# Designing a nanobody against a RelE/ParE family toxin

The target is a RelE/ParE family toxin from a type II toxin-antitoxin system of Campylobacterales. All structures and binding effects described here are computed predictions, not measurements.

Target sequence: MHKILYSNQAYTDLEEAISYISKESSRNAFEYLSRYENKIELLKLNPNMGNDCKNKNIKKSCKILVHESHIIVYKVIKSKKEIFIIRIFHASVNYKNKL

Starting nanobody: EVQLLESGGGEVQPGGSLRLSCAASGFTLSKGFMSWYRQAPGKQREWVSTIFIGGNLLYAESVKGRFTISRDNAKNTLYLQMSSLRAEDTAVYYCAKAEDFPLVLTPNDDGAYWGQGTLVTVKP

Backbone model:
Amino acid sequence: MHKILYSNQAYTDLEEAISYISKESSRNAFEYLSRYENKIELLKLNPNMGNDCKNKNIKKSCKILVHESHIIVYKVIKSKKEIFIIRIFHASVNYKNKL
Amino acid sequence: EVQLLESGGGEVQPGGSLRLSCAASGFTLSKGFMSWYRQAPGKQREWVSTIFIGGNLLYAESVKGRFTISRDNAKNTLYLQMSSLRAEDTAVYYCAKAEDFPLVLTPNDDGAYWGQGTLVTVKP
């Protein structure tokens, strides 16, 4: 099973998403985080479940996984059995120019 | 080696206050997600509060407005200030650090480092 690692920016991205939701509802933030954790567990079992970034005209070696209103950008490091979470963007963001 | 040591539990009257401490060693506390959990007799362990790396705070609805999570980076120590305590707050309180993913809401013995717990008893 793959180990999940986060970039510093990805931690900040997740925190900001949760903080934003919590301003409206602590229950919604709690439930969002729970569903996020479940999605990451699925990703550990299926590292290639995301869409290849090449299919989105992004020249980086990465994959994109949609989770609710957010987009998880990650890569798989097969030699180390690692999944590296690069960024988490809100789906409304033009994220391709930020990669 | 990661170690977490809770202290500050005890007996208190309803409406009273206690401050729990969690001394951390083997890692820098401010560079991880840190959480408090509690387990009442005969119940499953439940999440109480989290402090995020950037300092944002999240609380369970049952404790919001009564409990305050904080940290002291110089002492590498996590705190839970509890006020307006009720009988239903009686539990063993644990601090926790997730190993490689924030296990904020679904605690288990795998994938996180746990302290030994500190007992809080709110008298009826």
């Amino acid at each position: 099973m793959h180990k999940i690692l986060y970039s510093n920016q990805a931690y900040t991205d997740l925190e900001e998403a949760i903080s934003y939701i919590s301003k409206e509802s602590s229950r919604n933030a709690f439930e969002y985080l729970s569903r996020y954790e479940n999605k990451i567990e699925l990703l550990k079992l299926n590292p290639n479940m995301g869409n290849d970034c090449k299919n989105k005209n992004i020249k980086k070696s990465c994959k994109i996984l949609v989770h609710e209103s957010h987009i998880i950008v990650y890569k798989v490091i097969k030699s180390k059995k690692e999944i590296f979470i690069i960024r988490i963007f809100h789906a409304s963001v033009n994220y391709k120019n930020k990669l | 080696e990661v170690q977490l040591l809770e202290s500050g539990g005890g007996e208190v009257q309803p409406g009273g206050s206690l401050r729990l401490s969690c001394a951390a060693s083997g890692f820098t506390l401010s560079k991880g997600f840190m959480s408090w959990y509690r387990q009442a007799p005969g119940k499953q362990r439940e999440w109480v509060s989290t402090i995020f790396i950037g300092g944002n705070l999240l609380y369970a609805e049952s404790v919001k407005g009564r409990f305050t999570i904080s940290r002291d980076n110089a002492k590498n120590t996590l705190y839970l200030q509890m006020s307006s305590l009720r009988a239903e707050d009686t539990a063993v309180y644990y601090c926790a650090k997730a190993e490689d993913f924030p296990l904020v809401l679904t605690p288990n013995d795998d994938g996180a480092y746990w302290g030994q717990g500190t007992l809080v008893t709110v008298k009826p």

Residues are numbered sequentially along each chain, not by an antibody scheme.

The nanobody sits mainly against the target's helices, using two of its binding loops. In CDR2, Phe52 rests on target Glu15 and Ile18, Ile53 meets target Tyr11, and Gly54 makes a backbone hydrogen bond to Glu15. In CDR3, Phe101 lies against target Tyr6, Glu37 and Ile40, Leu105 covers target Phe30, Leu33 and Ser34, and Val104 and Thr106 hydrogen-bond to Glu37. From the framework, Trp47 leans on target Phe30 and Lys64 hydrogen-bonds to target Ser26.

Each design is compared with its parent, the best design so far.

## 1. F33N, D100G and F101T

With F33N, D100G and F101T, predicted affinity decreases. In the parent, Phe33 and Asp100 only graze the target, while Phe101 presses against target Tyr6, Edu37 and Ile40. Losing two aromatic rings may cost nonpolar contact, but the variant cannot be placed reliably, and no single edit can be blamed.

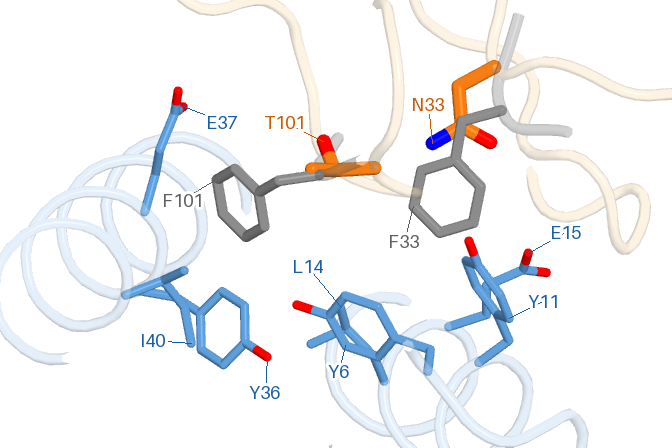
F101T and F33N, with old side chains in gray, new ones in orange, and target residues including Tyr6, Tyr11, Glu37 and Ile40 in blue. In every panel, a dashed line is a polar contact in that particular model; a bond that most other predictions lack is treated as absent in the text.

## 2. F101S, P102S and L105T

Combining F101S, P102S and L105T leaves predicted affinity about the same, so the parent stays. Ser101 trades the ring's packing for a hydrogen bond to target Lys44, Ser102 makes only light contact, as proline did, and Thr105 keeps just a trace of leucine's contact with target Phe30.

Binder Leu103 may compensate, since it now reaches target Tyr6 and makes a backbone hydrogen bond to Glu37. However, binder Glu99 approaches the like charge of target Glu41.

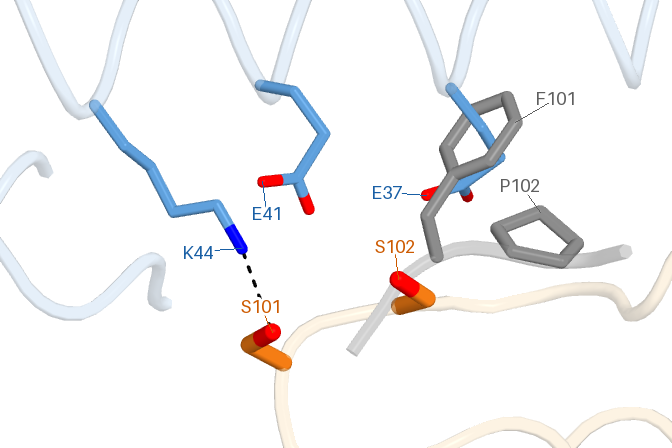
F101S and P102S near target Glu37, Glu41 and Lys44, with the parent laid onto the new pose.

## 3. N56R

The N56R design is predicted to bind more weakly. The parent's Asn56 brushes target Glu15 and Ser19. Arginine might seem a natural partner for glutamate, but this design has no dependable pose, so contacts cannot explain the loss.

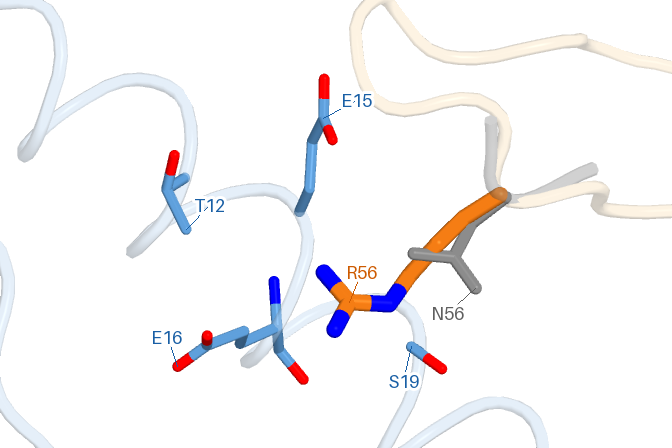
N56R beside target Thr12, Glu15, Glu16 and Ser19.

## 4. I53V, L58N and P102L

Together, I53V, L58N and P102L bring a large predicted loss. Valine shortens the side chain resting on target Tyr11, asparagine puts a polar group near target Ile18, and leucine replaces a compact proline that restrains CDR3. Any of these could matter, and the variant's placement is too uncertain to say which.

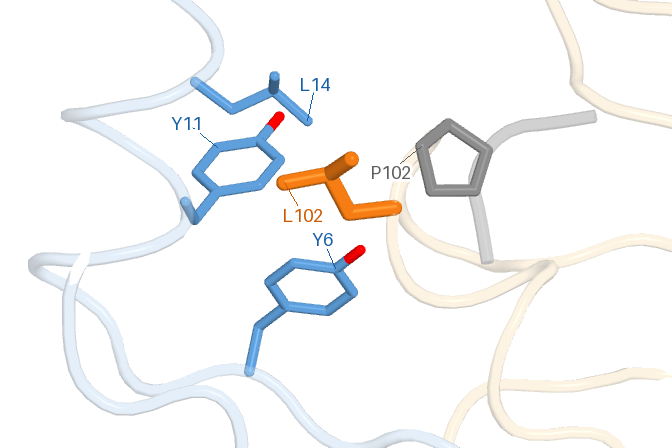
P102L near target Tyr6, Tyr11 and Leu14.

## 5. L103T, L105S and T106V

After L103T, L105S and T106V, the modelled interface deteriorates. The parent's Leu103 is peripheral, but Leu105 covers the patch around target Phe30 and Thr106 hydrogen-bonds to target Glu37. Serine offers less nonpolar surface and valine lacks a hydroxyl, so both contacts may suffer, though there is no reliable pose to confirm it.

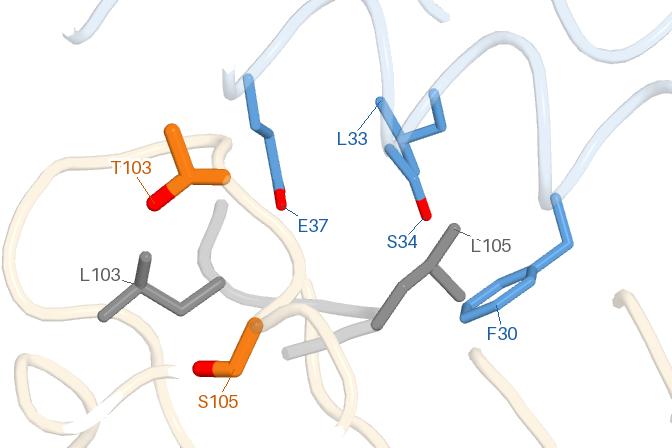
L105S and L103T with target Phe30, Leu33, Ser34 and Glu37.

## 6. F52V, Y59R and L105W

Predicted affinity with F52V, Y59R and L105W is lower. The edits remove the ring lying on target Glu15 and Ile18, add a charge near target Ser26, and enlarge the side chain facing target Phe30. The model settles on no clear arrangement, and the effects cannot be separated.

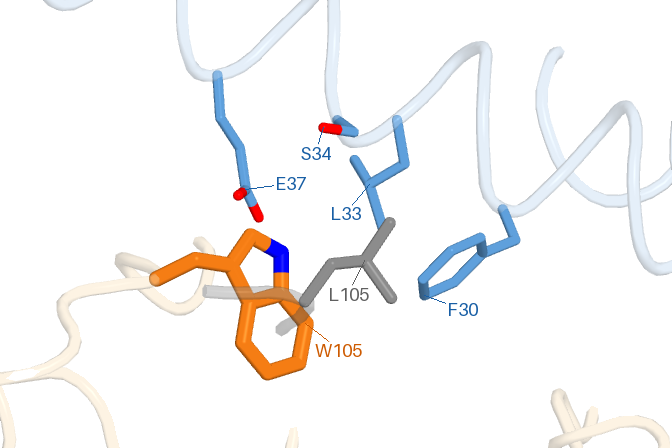
L105W near target Phe30, Leu33, Ser34 and Glu37, with the variant laid onto the parent's pose.

## 7. F52N, G54K and V104Y

With F52N, G54K and V104Y, predicted affinity decreases sharply. All three positions engage the target in the parent: Phe52 through packing, and Gly54 and Val104 through backbone hydrogen bonds to target Glu15 and Glu37, respectively. No trustworthy pose emerges, and this design alone cannot identify the cause.

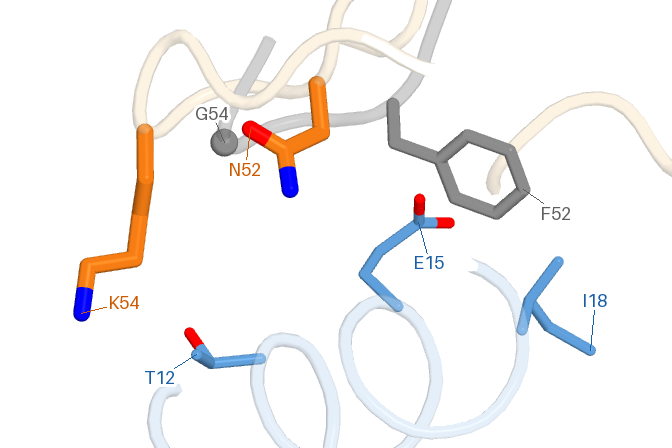
F52N and G54K beside target Thr12, Glu15 and Ile18.

## 8. F52W

On its own, F52W produces a large predicted loss. Tryptophan is aromatic like the parent's Phe52, yet the nanobody can no longer be positioned with confidence. The space against target Glu15 and Ile18 may not accommodate the larger ring system.

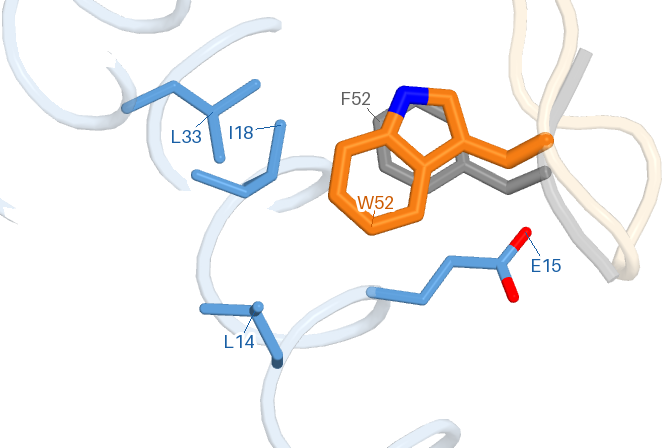
F52W among target Leu14, Glu15, Ile18 and Leu33.

## 9. F52N

The F52N design is predicted to bind much more weakly. Its pose is uncertain, but small, polar asparagine probably cannot replace a phenyl ring against target Ile18. Together with the tryptophan and valine designs, this suggests that position 52 needs both phenylalanine's shape and its nonpolar character. This edit could be enough to account for design 7.

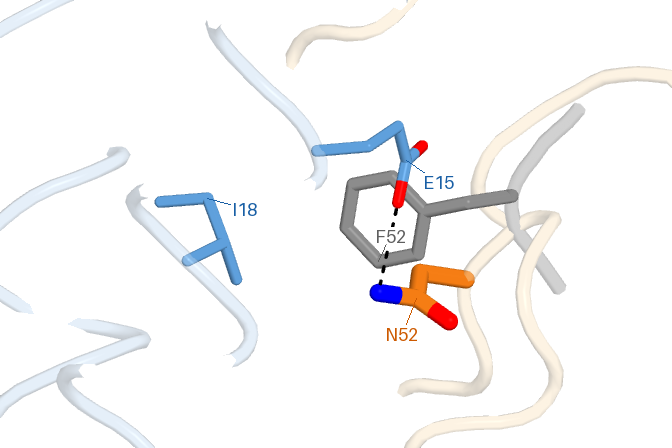
F52N facing target Glu15 and Ile18.

## 10. G54K

With G54K alone, predicted affinity increases, and this design becomes the parent. Lys54 keeps the backbone hydrogen bond to target Glu15, lays its chain along target Thr12 and Glu15, and forms a salt bridge with target Glu16. Nearby, binder Gly55 gains a backbone hydrogen bond to Glu15, and binder Asn56 settles against target Ser19.

Lysine seems to suit this acidic helix because it supplies both a hydrocarbon stem and a positive tip. In design 7, the accompanying edits evidently mask that benefit.

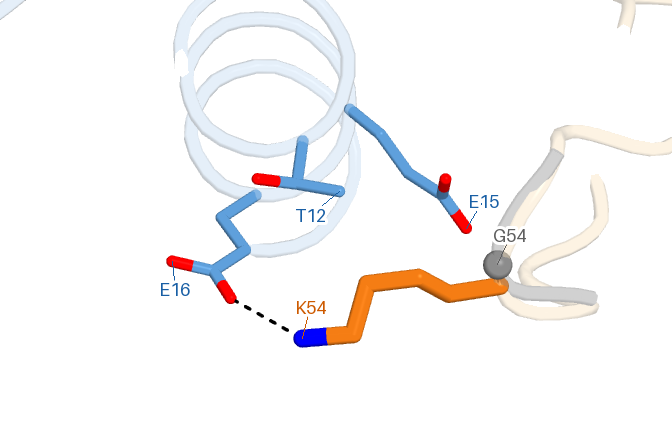
G54K beside target Thr12, Glu15 and Glu16.

## 11. F33V

The CDR1 edit F33V lowers predicted affinity. In the new parent, Phe33 rests against target Leu14, whereas valine makes no lasting contact. The backbone hydrogen bond between binder Val104 and target Glu37 also disappears, suggesting that the ring helps support CDR3 as well.

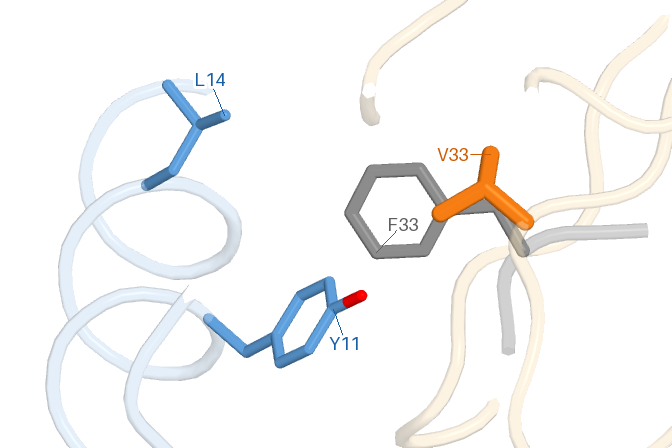
F33V near target Tyr11 and Leu14.

## 12. I53L, P102V and L103Q

With I53L, P102V and L103Q, the modelled interface deteriorates. Leu53 retains a backbone hydrogen bond to target Glu15 but loses isoleucine's contact with Tyr11. Position 102 shifts from target Tyr6 and Tyr36 to Glu37 and Ile40, while position 103 stays peripheral.

Although binder Phe52 gains contact with target Leu33, binder Phe33 leaves target Leu14, and binder Gly55 and Asn56 lose their backbone bonds to Glu15. The loss may therefore be spread across several loops.

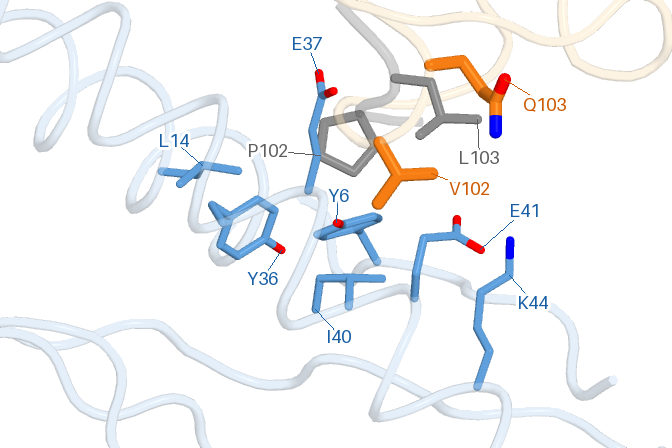
P102V and L103Q with target residues including Tyr6, Tyr36, Glu37 and Ile40.

## 13. F101R

F101R leaves predicted affinity essentially unchanged and is not carried forward. The parent's Phe101 lies against target Tyr6, Tyr11 and Leu14. Arginine instead forms salt bridges with target Glu37 and Glu41, but also nears the positive target Lys44.

Binder Leu103 takes over contact with target Leu33 from Val104 and Leu105, and Val104 loses its backbone bond to Glu37. The new charge pairs appear only to offset what is given up.

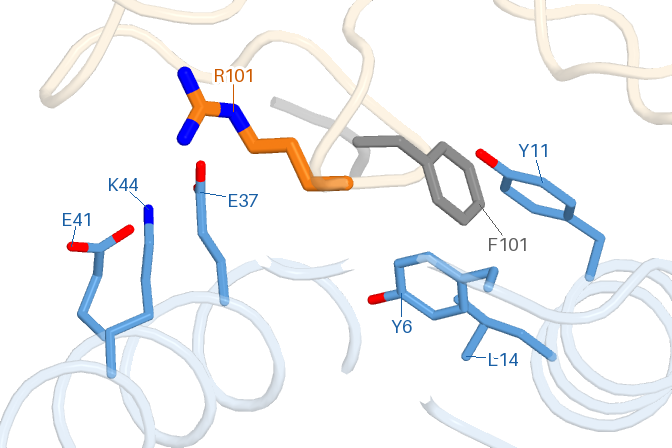
F101R among target Tyr6, Tyr11, Leu14, Glu37, Glu41 and Lys44.

## 14. Y59M, L103F and L105R

The design carrying Y59M, L103F and L105R is predicted to bind about as tightly as the parent, which stays. Arg105 keeps contact with target Phe30 and Ser34, leaves Leu33, and swaps a backbone bond to Glu37 for a salt bridge. Phe103 moves onto target Phe30 and Leu33, while Met59 merely skims target Ser26.

Binder Phe101 gains target Glu41 but loses Tyr6, and binder Phe33 and Val104 also lose packing. Gains and losses seem to cancel.

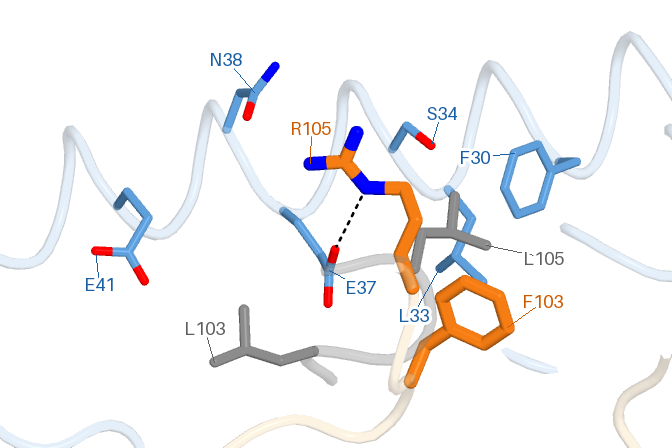
L105R and L103F with target residues including Phe30, Leu33, Ser34 and Glu37.

## 15. L103K

L103K gives a predicted loss. Where leucine hardly meets the target, lysine adds a salt bridge to target Glu41 and a backbone hydrogen bond to Glu37. Binder Leu105 stops packing against Glu37, but the contacts do not clearly explain the result. A new salt bridge is no guarantee of a predicted gain.

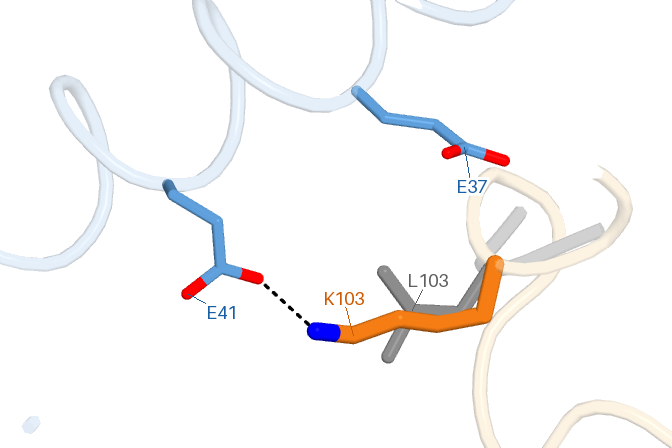
L103K beside target Glu37 and Glu41.

## 16. P102R

With P102R, predicted affinity is far lower. The parent's Pro102 nestles against target Tyr6 and Tyr36. A long, charged arginine plausibly fits poorly there, although no reliable pose is available to show it.

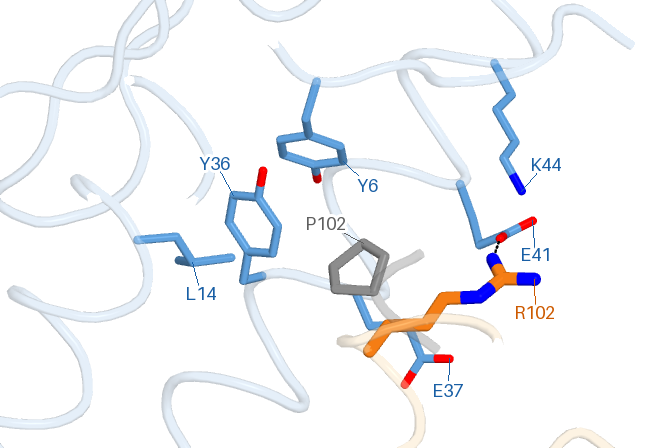
P102R with target residues including Tyr6, Leu14, Tyr36 and Glu37.

## 17. F101P, P102S and L103T

Combining F101P, P102S and L103T yields a large predicted gain, and all three edits are kept. Pro101 preserves contact with target Tyr6 and Tyr11, though not Leu14. Ser102 hydrogen-bonds to Tyr6 and fits against target Tyr36 and Ile40, while Thr103 stays at the margin.

Elsewhere, binder Asp100 meets target Tyr6, binder Thr106 adds a backbone bond to target Glu37, and framework Glu61 hydrogen-bonds to target Ser26. Binder Phe33 loses its contact with Leu14.

Moving the proline may reshape CDR3 so that it seats better. No edit earns the credit alone, and P102S and L103T each appear in earlier combinations without a predicted gain.

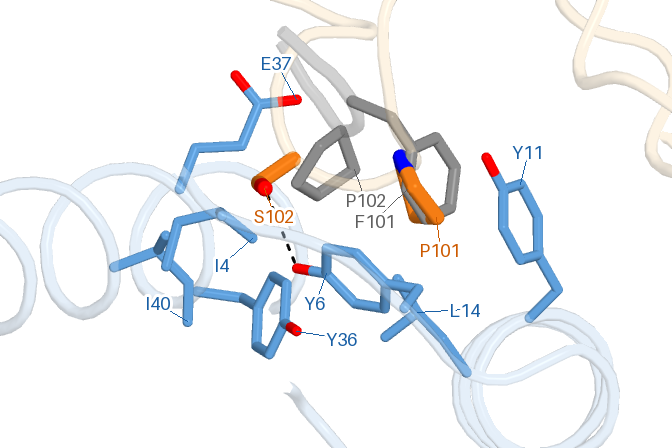
F101P and P102S with target residues including Tyr6, Tyr11, Tyr36 and Ile40.

## What this target wants from a binder

The best overall is design 17, which carries G54K, F101P, P102S and L103T. Its interface is confidently modelled, and it is predicted to bind much more tightly than the starting nanobody.

Final sequence: EVQLLESGGGEVQPGGSLRLSCAASGFTLSKGFMSWYRQAPGKQREWVSTIFIKGNLLYAESVKGRFTISRDNAKNTLYLQMSSLRAEDTAVYYCAKAEDPSTVLTPNDDGAYWGQGTLVTVKP

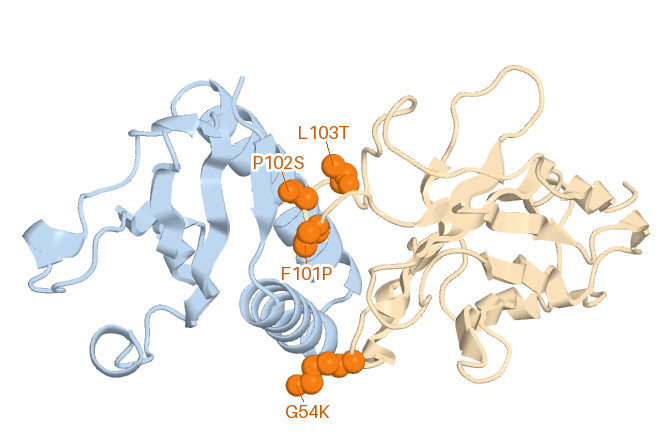
The whole final complex, with the target in pale blue, the binder in pale orange, and side chains that differ from the start as orange spheres.

In CDR2, the predictions favor phenylalanine at 52 against target Glu15 and Ile18, and lysine at 54 beside target Glu16. They also favor keeping Asn56 in the hydrogen-bond network around Glu15. Binder Ile53 and CDR1's Phe33 supply nonpolar contact with target Tyr11.

In CDR3, they favor the compact combination of Pro101, Ser102 and Thr103, with the first two engaging the aromatic patch around target Tyr6. Binder residues 104 to 106 hold target Glu37 through backbone hydrogen bonds, while Leu105 and framework Trp47 cover target Phe30. Position 105 tolerates polar replacements in some combinations, without a predicted gain.

The predictions argue against replacing Phe52, shrinking Phe33, or placing arginine at 56 or 102 or lysine at 103. Despite the target's many glutamates, added positive charge brings a predicted gain only at position 54, where it adds packing and a salt bridge while preserving the backbone hydrogen bond.